Scientist: The target is a Cro/CI family transcriptional regulator from Pasteurellaceae, possibly just one domain of it. Its sequence is: MTSLTEIINSFGSVLKAAEYLNVSHSAVHRWLKAEALPRTEWTGETNYAERLSQALGGKLSKEEILKIAHPRNNQTANPAGRGKRTK

The starting binder is an antibody Fv with a heavy chain (HC) and a light chain (LC), each numbered sequentially: VH: EVQLVESGGGVVQPGRSLRLSCAASGFTFSDYFMHWVRQAPGKGPEWVAVILAGGGIKHSADSVKGRFTISRDNSFNTLYLQMNSLGPEDTAVYYCAREAQPIGPGSGGNRFDFWGQGTLVTVSS VL: QSVLTQPPSVSGAPGQRVTISCTGSSSFIGSGNGVHWYQQLPGRAPKLLIFDNNKRASGVPDRFSGSKSGTSASLAITGLQTEDEAYYYCQSYDKSRKRTVFGGGTKVTVL

Where is the site?

Colleague: It spans helical target residues such as S10, Y20 and A55, and the loop from G57 to L60. All structures and binding outcomes here are computed, not measured. Each candidate is compared with the incumbent, the best design so far.

Scientist: What does LC K to R at position 95 do?

Colleague: It ranks about the same, so the starting design stays. The lysine rests against target G58, while arginine keeps the charge and only grazes G57 and G58.

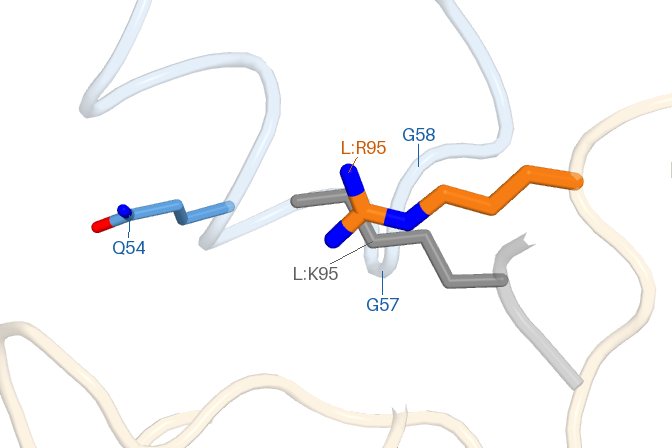
LC K95R near target Q54, G57 and G58, with the old side chain gray, the new one orange and target residues blue. Here and below, any dashes link polar atoms that lie close in one sampled model; the text counts only contacts that most of the models share.

Scientist: How about HC A to I at position 53, HC P to F at 102 and LC G to S at 34?

Colleague: This is a better predicted binder and becomes the incumbent. In CDR-H2, I53 reaches target S10, which alanine does not. In CDR-H3, proline contacts target F11 and A55, whereas F102 meets Y20, Q54 and A55. LC position 34 has no steady contact either way, and LC Y93 loses its packing on target K59. Larger hydrophobic side chains may cover more surface, but no single edit can take the credit.

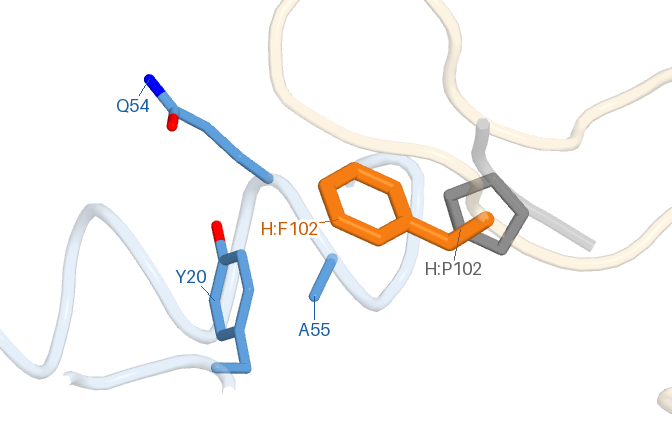
HC P102F near target Y20, Q54 and A55, with the old binder laid onto the new pose.

Scientist: And HC F to L at position 33, I to M at 53 and E to N at 99?

Colleague: It ranks far lower, with no reliable binding pose. In the incumbent, F33 contacts target L56 and K59, I53 contacts S10, and E99 forms a salt bridge with K59. Asparagine lacks the charge for that bridge, which is one plausible cause.

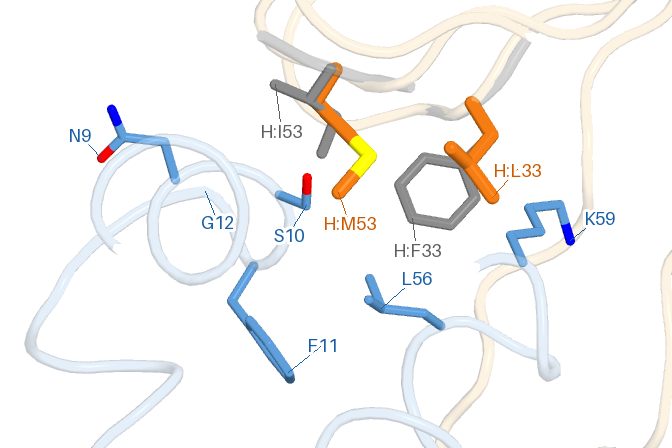
HC I53M and F33L laid onto the earlier pose, near target S10, L56 and K59.

Scientist: What about HC G to N at position 55?

Colleague: It is predicted to bind much more weakly. Neither residue steadily touches the target, so contacts don't explain it. Glycine may allow a backbone shape that CDR-H2 needs.

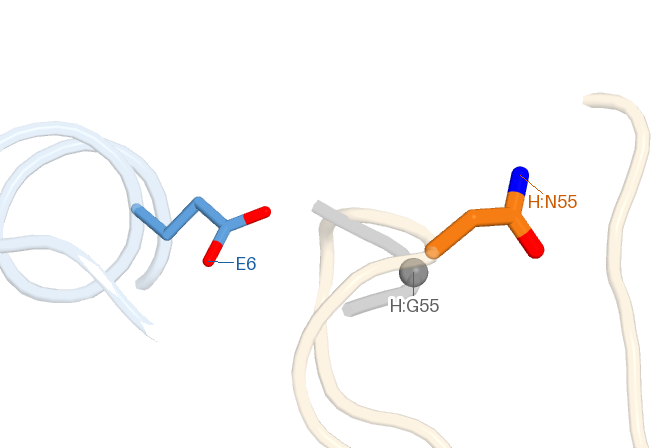
HC G55N near target E6.

Scientist: HC F to H at position 33?

Colleague: That ranks higher and is carried forward. This CDR-H1 phenylalanine presses on target L56 and K59, while histidine only brushes those and S10. Lighter contact is no obvious explanation, though a smaller, more polar ring may suit the surroundings of the charged lysine.

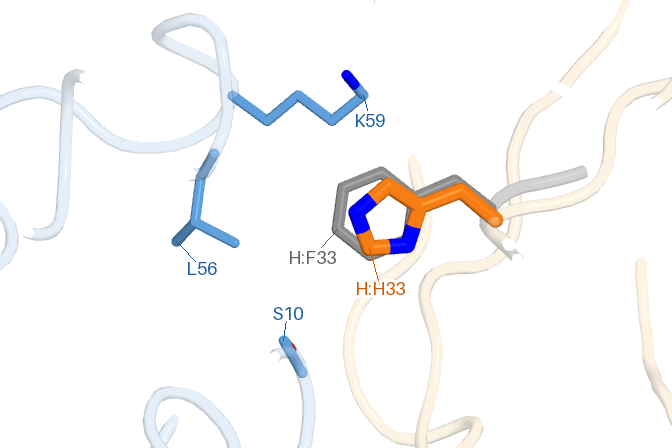
HC F33H near target S10, L56 and K59.

Scientist: What happens with HC F to M at position 102, G to L at 109 and R to Y at 111?

Colleague: The candidate is predicted to bind more tightly and takes over as incumbent. M102 keeps target Y20 and A55 but gives up Q54. L109 lies against target A55 and G57, where the incumbent's glycine has no steady contact. Position 111 has none before or after. Leucine's added nonpolar packing may help, though it isn't tested alone.

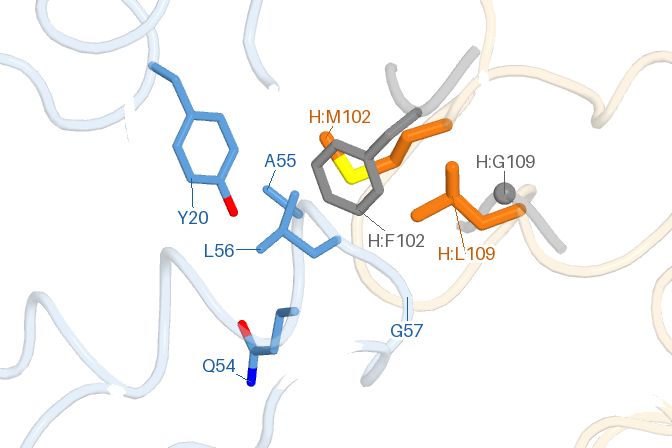
HC F102M and G109L near target Y20, A55 and G57.

Scientist: HC G to A at position 56?

Colleague: The ranking is essentially unchanged, and the incumbent stays. Alanine settles against target E6, which glycine hardly reaches, and the HC I53 backbone gains a hydrogen bond to target S10. HC I57 loses E6, however, so the changes may cancel.

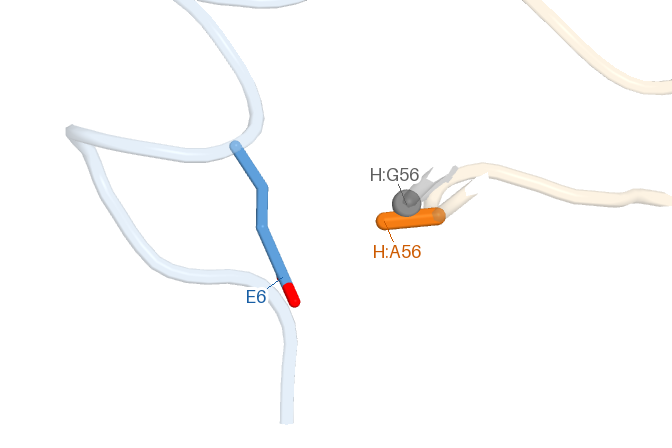
HC G56A near target E6.

Scientist: And HC E to L at position 99?

Colleague: It is a far poorer predicted binder, with no dependable pose. Leucine cannot replace glutamate's salt bridge to target K59. Since this edit comes alone, it suggests that the lysine needs its charged partner.

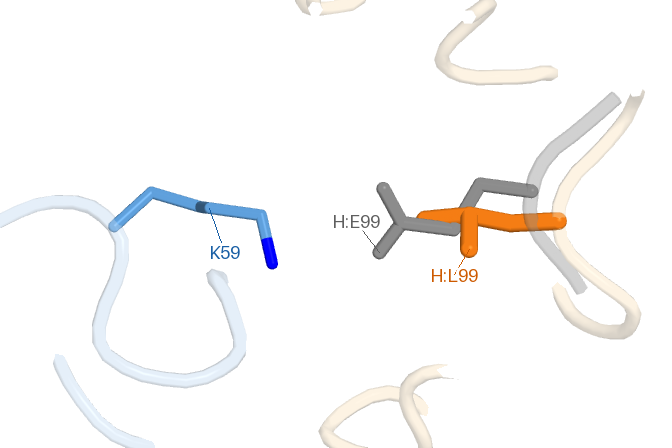
HC E99L near target K59.

Scientist: What of HC I to V at position 53, I to F at 57 and H to Y at 59?

Colleague: It ranks lower. V53 still meets target S10, and F57 adds L60 to isoleucine's T2, E6 and I7. Y59 keeps the hydrogen bond to the target K59 backbone and packs there too, while LC K98 gains a bond to that backbone. But HC L52 loses target S10 and LC K98 loses L60, so the larger rings may disturb their neighbors.

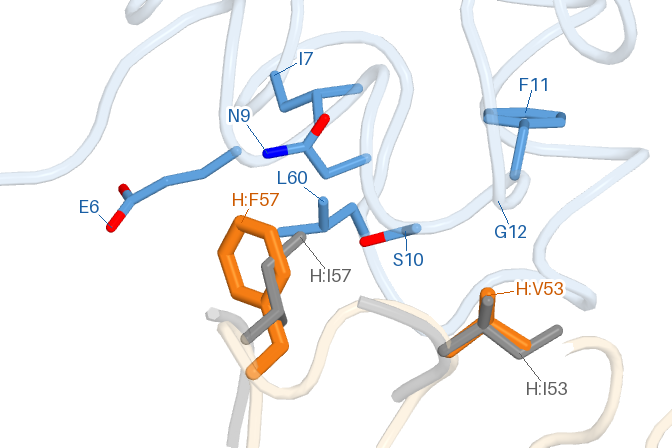
HC I57F and I53V near target E6, I7, S10 and L60.

Scientist: HC D to L at position 31, G to K at 56 and L to F at 109?

Colleague: Predicted binding is much weaker. D31's salt bridge with target K16 gives way to faint leucine contact with G12 and K16. K56 lies against target E6, F109 keeps A55 and G57, and LC K95 loses G58. The missing charge pair is a likely contributor.

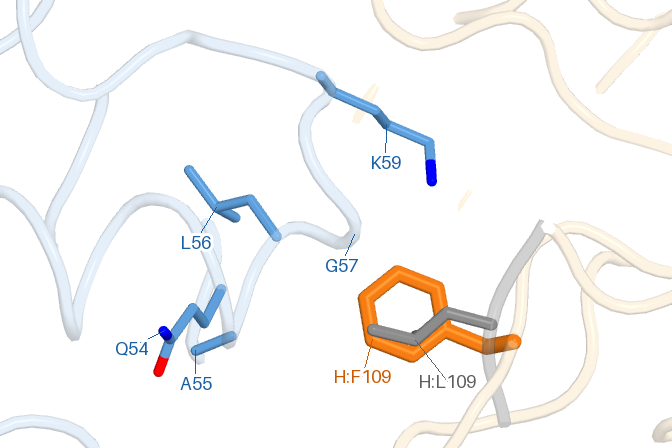
HC L109F near target A55, G57 and K59.

Scientist: How about HC G to R at position 54, G to L at 56 and I to P at 57?

Colleague: This one ranks far lower. Unlike the glycines, both new side chains engage the target: R54 hydrogen-bonds to the backbone of N9 and S10, and L56 meets I7 and S10. Yet P57 retains only a glancing touch on target T2. Also gone are HC D31's salt bridge, HC L52's contact with S10 and HC H59's backbone bond, which suggests that the loop sits differently.

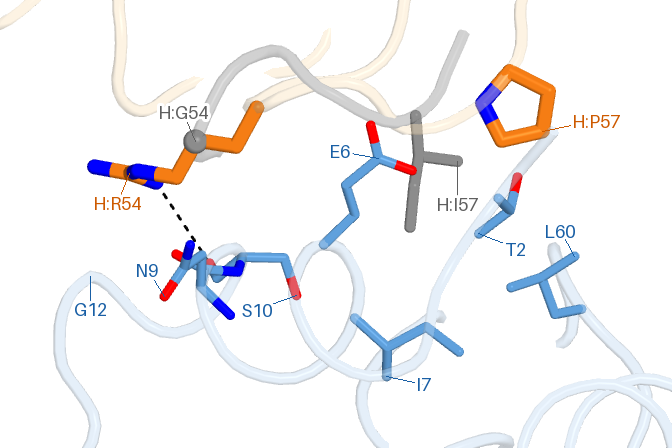
HC I57P and G54R near target T2, E6, I7, N9 and S10.

Scientist: HC N to W at position 110?

Colleague: It is a poorer predicted binder. Both residues contact target G57 and hydrogen-bond to its backbone, but tryptophan merely leans on K59, where asparagine makes a hydrogen bond. HC I57 also loses target E6. A small polar partner seems to suit the lysine better.

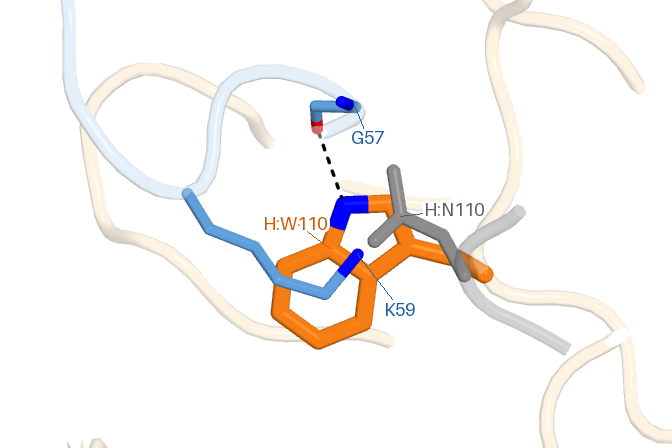
HC N110W near target G57 and K59.

Scientist: What about HC L to R at position 52, HC I to L at 53 and LC Y to F at 93?

Colleague: It ranks much lower and yields no trustworthy pose. In the incumbent, L52 contacts target S10 and K59, I53 contacts S10, and Y93 skims G57 through K59. Arginine beside the target's lysine could be repulsive, but the edits can't be separated.

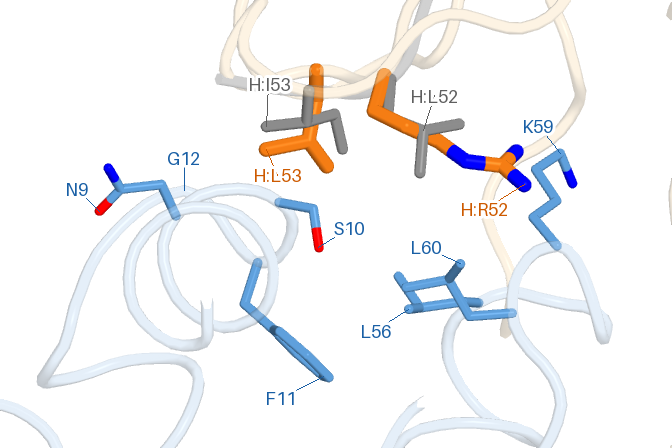
HC I53L and L52R laid onto the earlier pose, near target S10 and K59.

Scientist: And HC I to A at position 53, HC M to W at 102 and LC Y to N at 93?

Colleague: That is a much poorer predicted binder. A53 still reaches target S10, W102 adds Q54 to Y20 and A55, and N93 loses tyrosine's light touch. LC R97 replaces LC K95 at target G58, while HC I57 loses E6 and LC K98 loses L60. The scattered losses hint at a shifted fit.

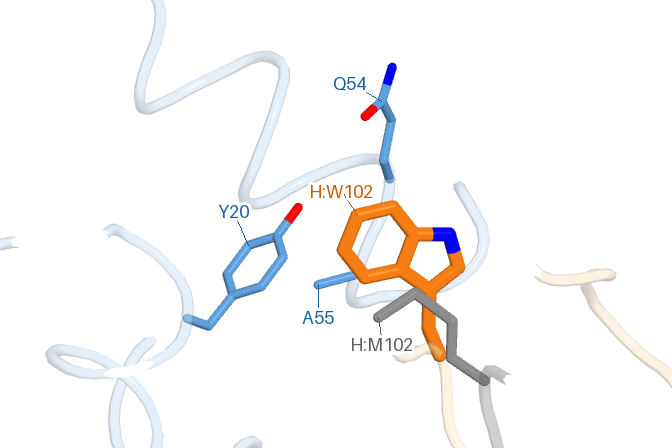
HC M102W near target Y20, Q54 and A55.

Scientist: HC I to A at position 53, HC L to G at 109 and LC R to G at 97?

Colleague: It is predicted to bind more weakly. A53 keeps target S10, but G109 gives up A55 and G57, and LC position 97 has no steady contact either way. HC M102 loses target Y20 and LC K98 loses K59. New contacts, from HC P105 to target K16 and from the HC G108 backbone to A55, apparently don't compensate.

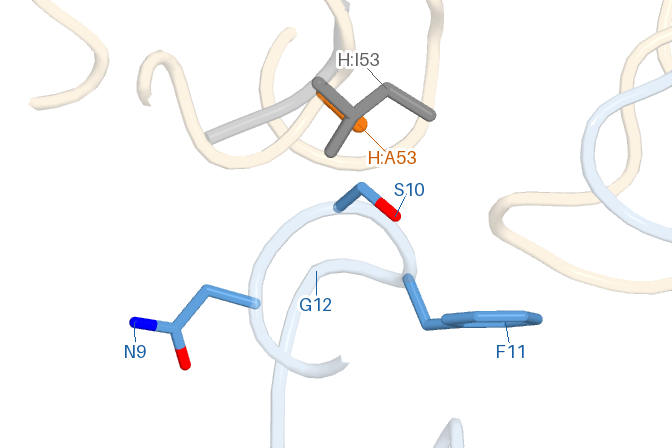
HC I53A near target N9, S10, F11 and G12.

Scientist: What happens with HC L to Y at position 52, G to R at 54 and G to N at 56?

Colleague: The candidate ranks far lower, and its pose is uncertain. The incumbent's leucine sits against target S10 and K59, with the glycines just skimming N9 and E6. The added bulk may crowd CDR-H2.

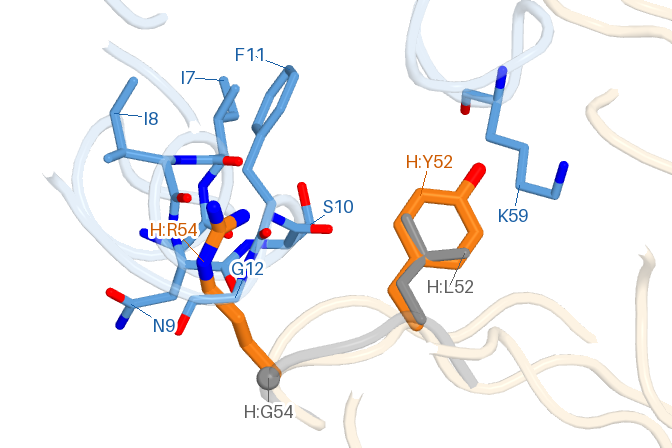
HC L52Y and G54R laid onto the earlier pose, near target E6, N9, S10 and K59.

Scientist: HC L to P at position 52, I to L at 53 and I to V at 57?

Colleague: Predicted binding is far weaker, again without a credible pose. The original residues together cover target T2, E6, I7, S10 and K59. Proline restricts the backbone and might distort the loop that presents them.

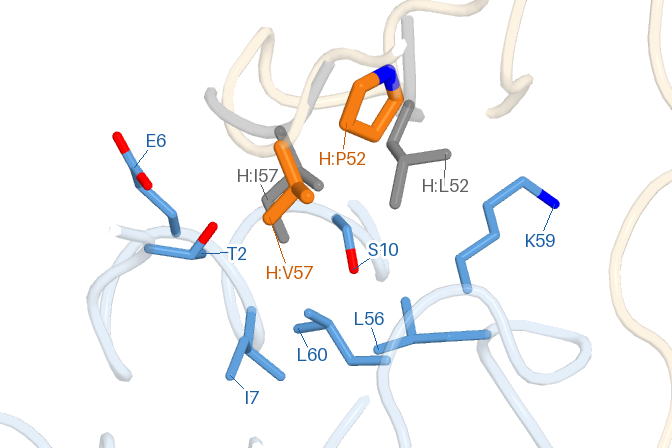
HC I57V and L52P near target T2, E6, I7, S10 and K59.

Scientist: And HC H to F at position 33, I to A at 53 and L to K at 109?

Colleague: It ranks lower. F33 regains packing on target L56 and K59, but A53 hardly touches S10, and K109 loses A55 and G57. HC M102 trades target Y20 for Q54, while HC I103 picks up Y20 and the HC G108 backbone bonds to A55. The result fits the earlier preference for histidine at 33, though reduced hydrophobic packing may also matter.

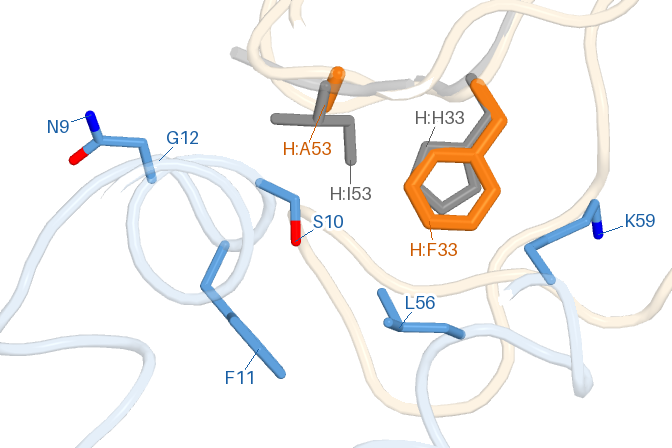
HC H33F and I53A near target S10, L56 and K59.

Scientist: Which design is best overall?

Colleague: The incumbent carrying HC H33, I53, M102, L109 and Y111 with LC S34. It ranks far higher than the start and has a confidently predicted interface. Its sequence is: VH: EVQLVESGGGVVQPGRSLRLSCAASGFTFSDYHMHWVRQAPGKGPEWVAVILIGGGIKHSADSVKGRFTISRDNSFNTLYLQMNSLGPEDTAVYYCAREAQMIGPGSGLNYFDFWGQGTLVTVSS VL: QSVLTQPPSVSGAPGQRVTISCTGSSSFIGSGNSVHWYQQLPGRAPKLLIFDNNKRASGVPDRFSGSKSGTSASLAITGLQTEDEAYYYCQSYDKSRKRTVFGGGTKVTVL

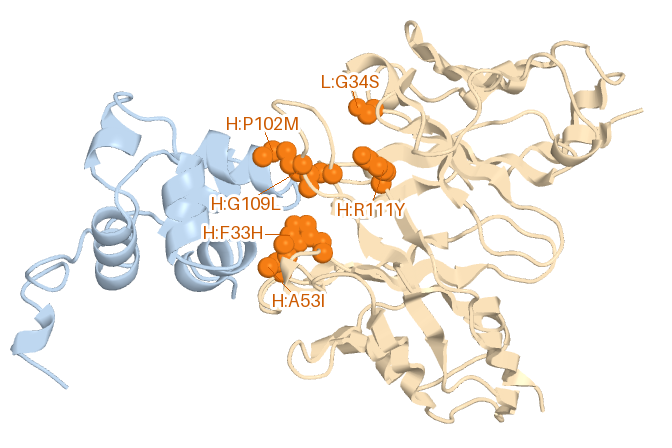
The whole final complex, with the target pale blue, the binder pale orange and side chains that differ from the start as orange spheres.

Scientist: So what does this target want from a binder?

Colleague: The predictions favor polar partners around target K59: an acid at HC 99, asparagine at HC 110 and histidine at HC 33, with HC H59 bonding to its backbone. The best design also pairs HC D31 with target K16 and LC K98 with target E64.

Around these, the predictions favor medium-sized hydrophobic side chains: HC L52 and I53 at target S10, HC I57 at T2, E6 and I7, and HC M102 and L109 across Y20, A55 and G57. That evidence is less direct because it comes from combined edits.

They argue against removing the acid at HC 99, putting tryptophan at HC 110 or replacing HC G55 with asparagine. More tentatively, they disfavor bulky residues or proline in CDR-H2, even where these add contacts.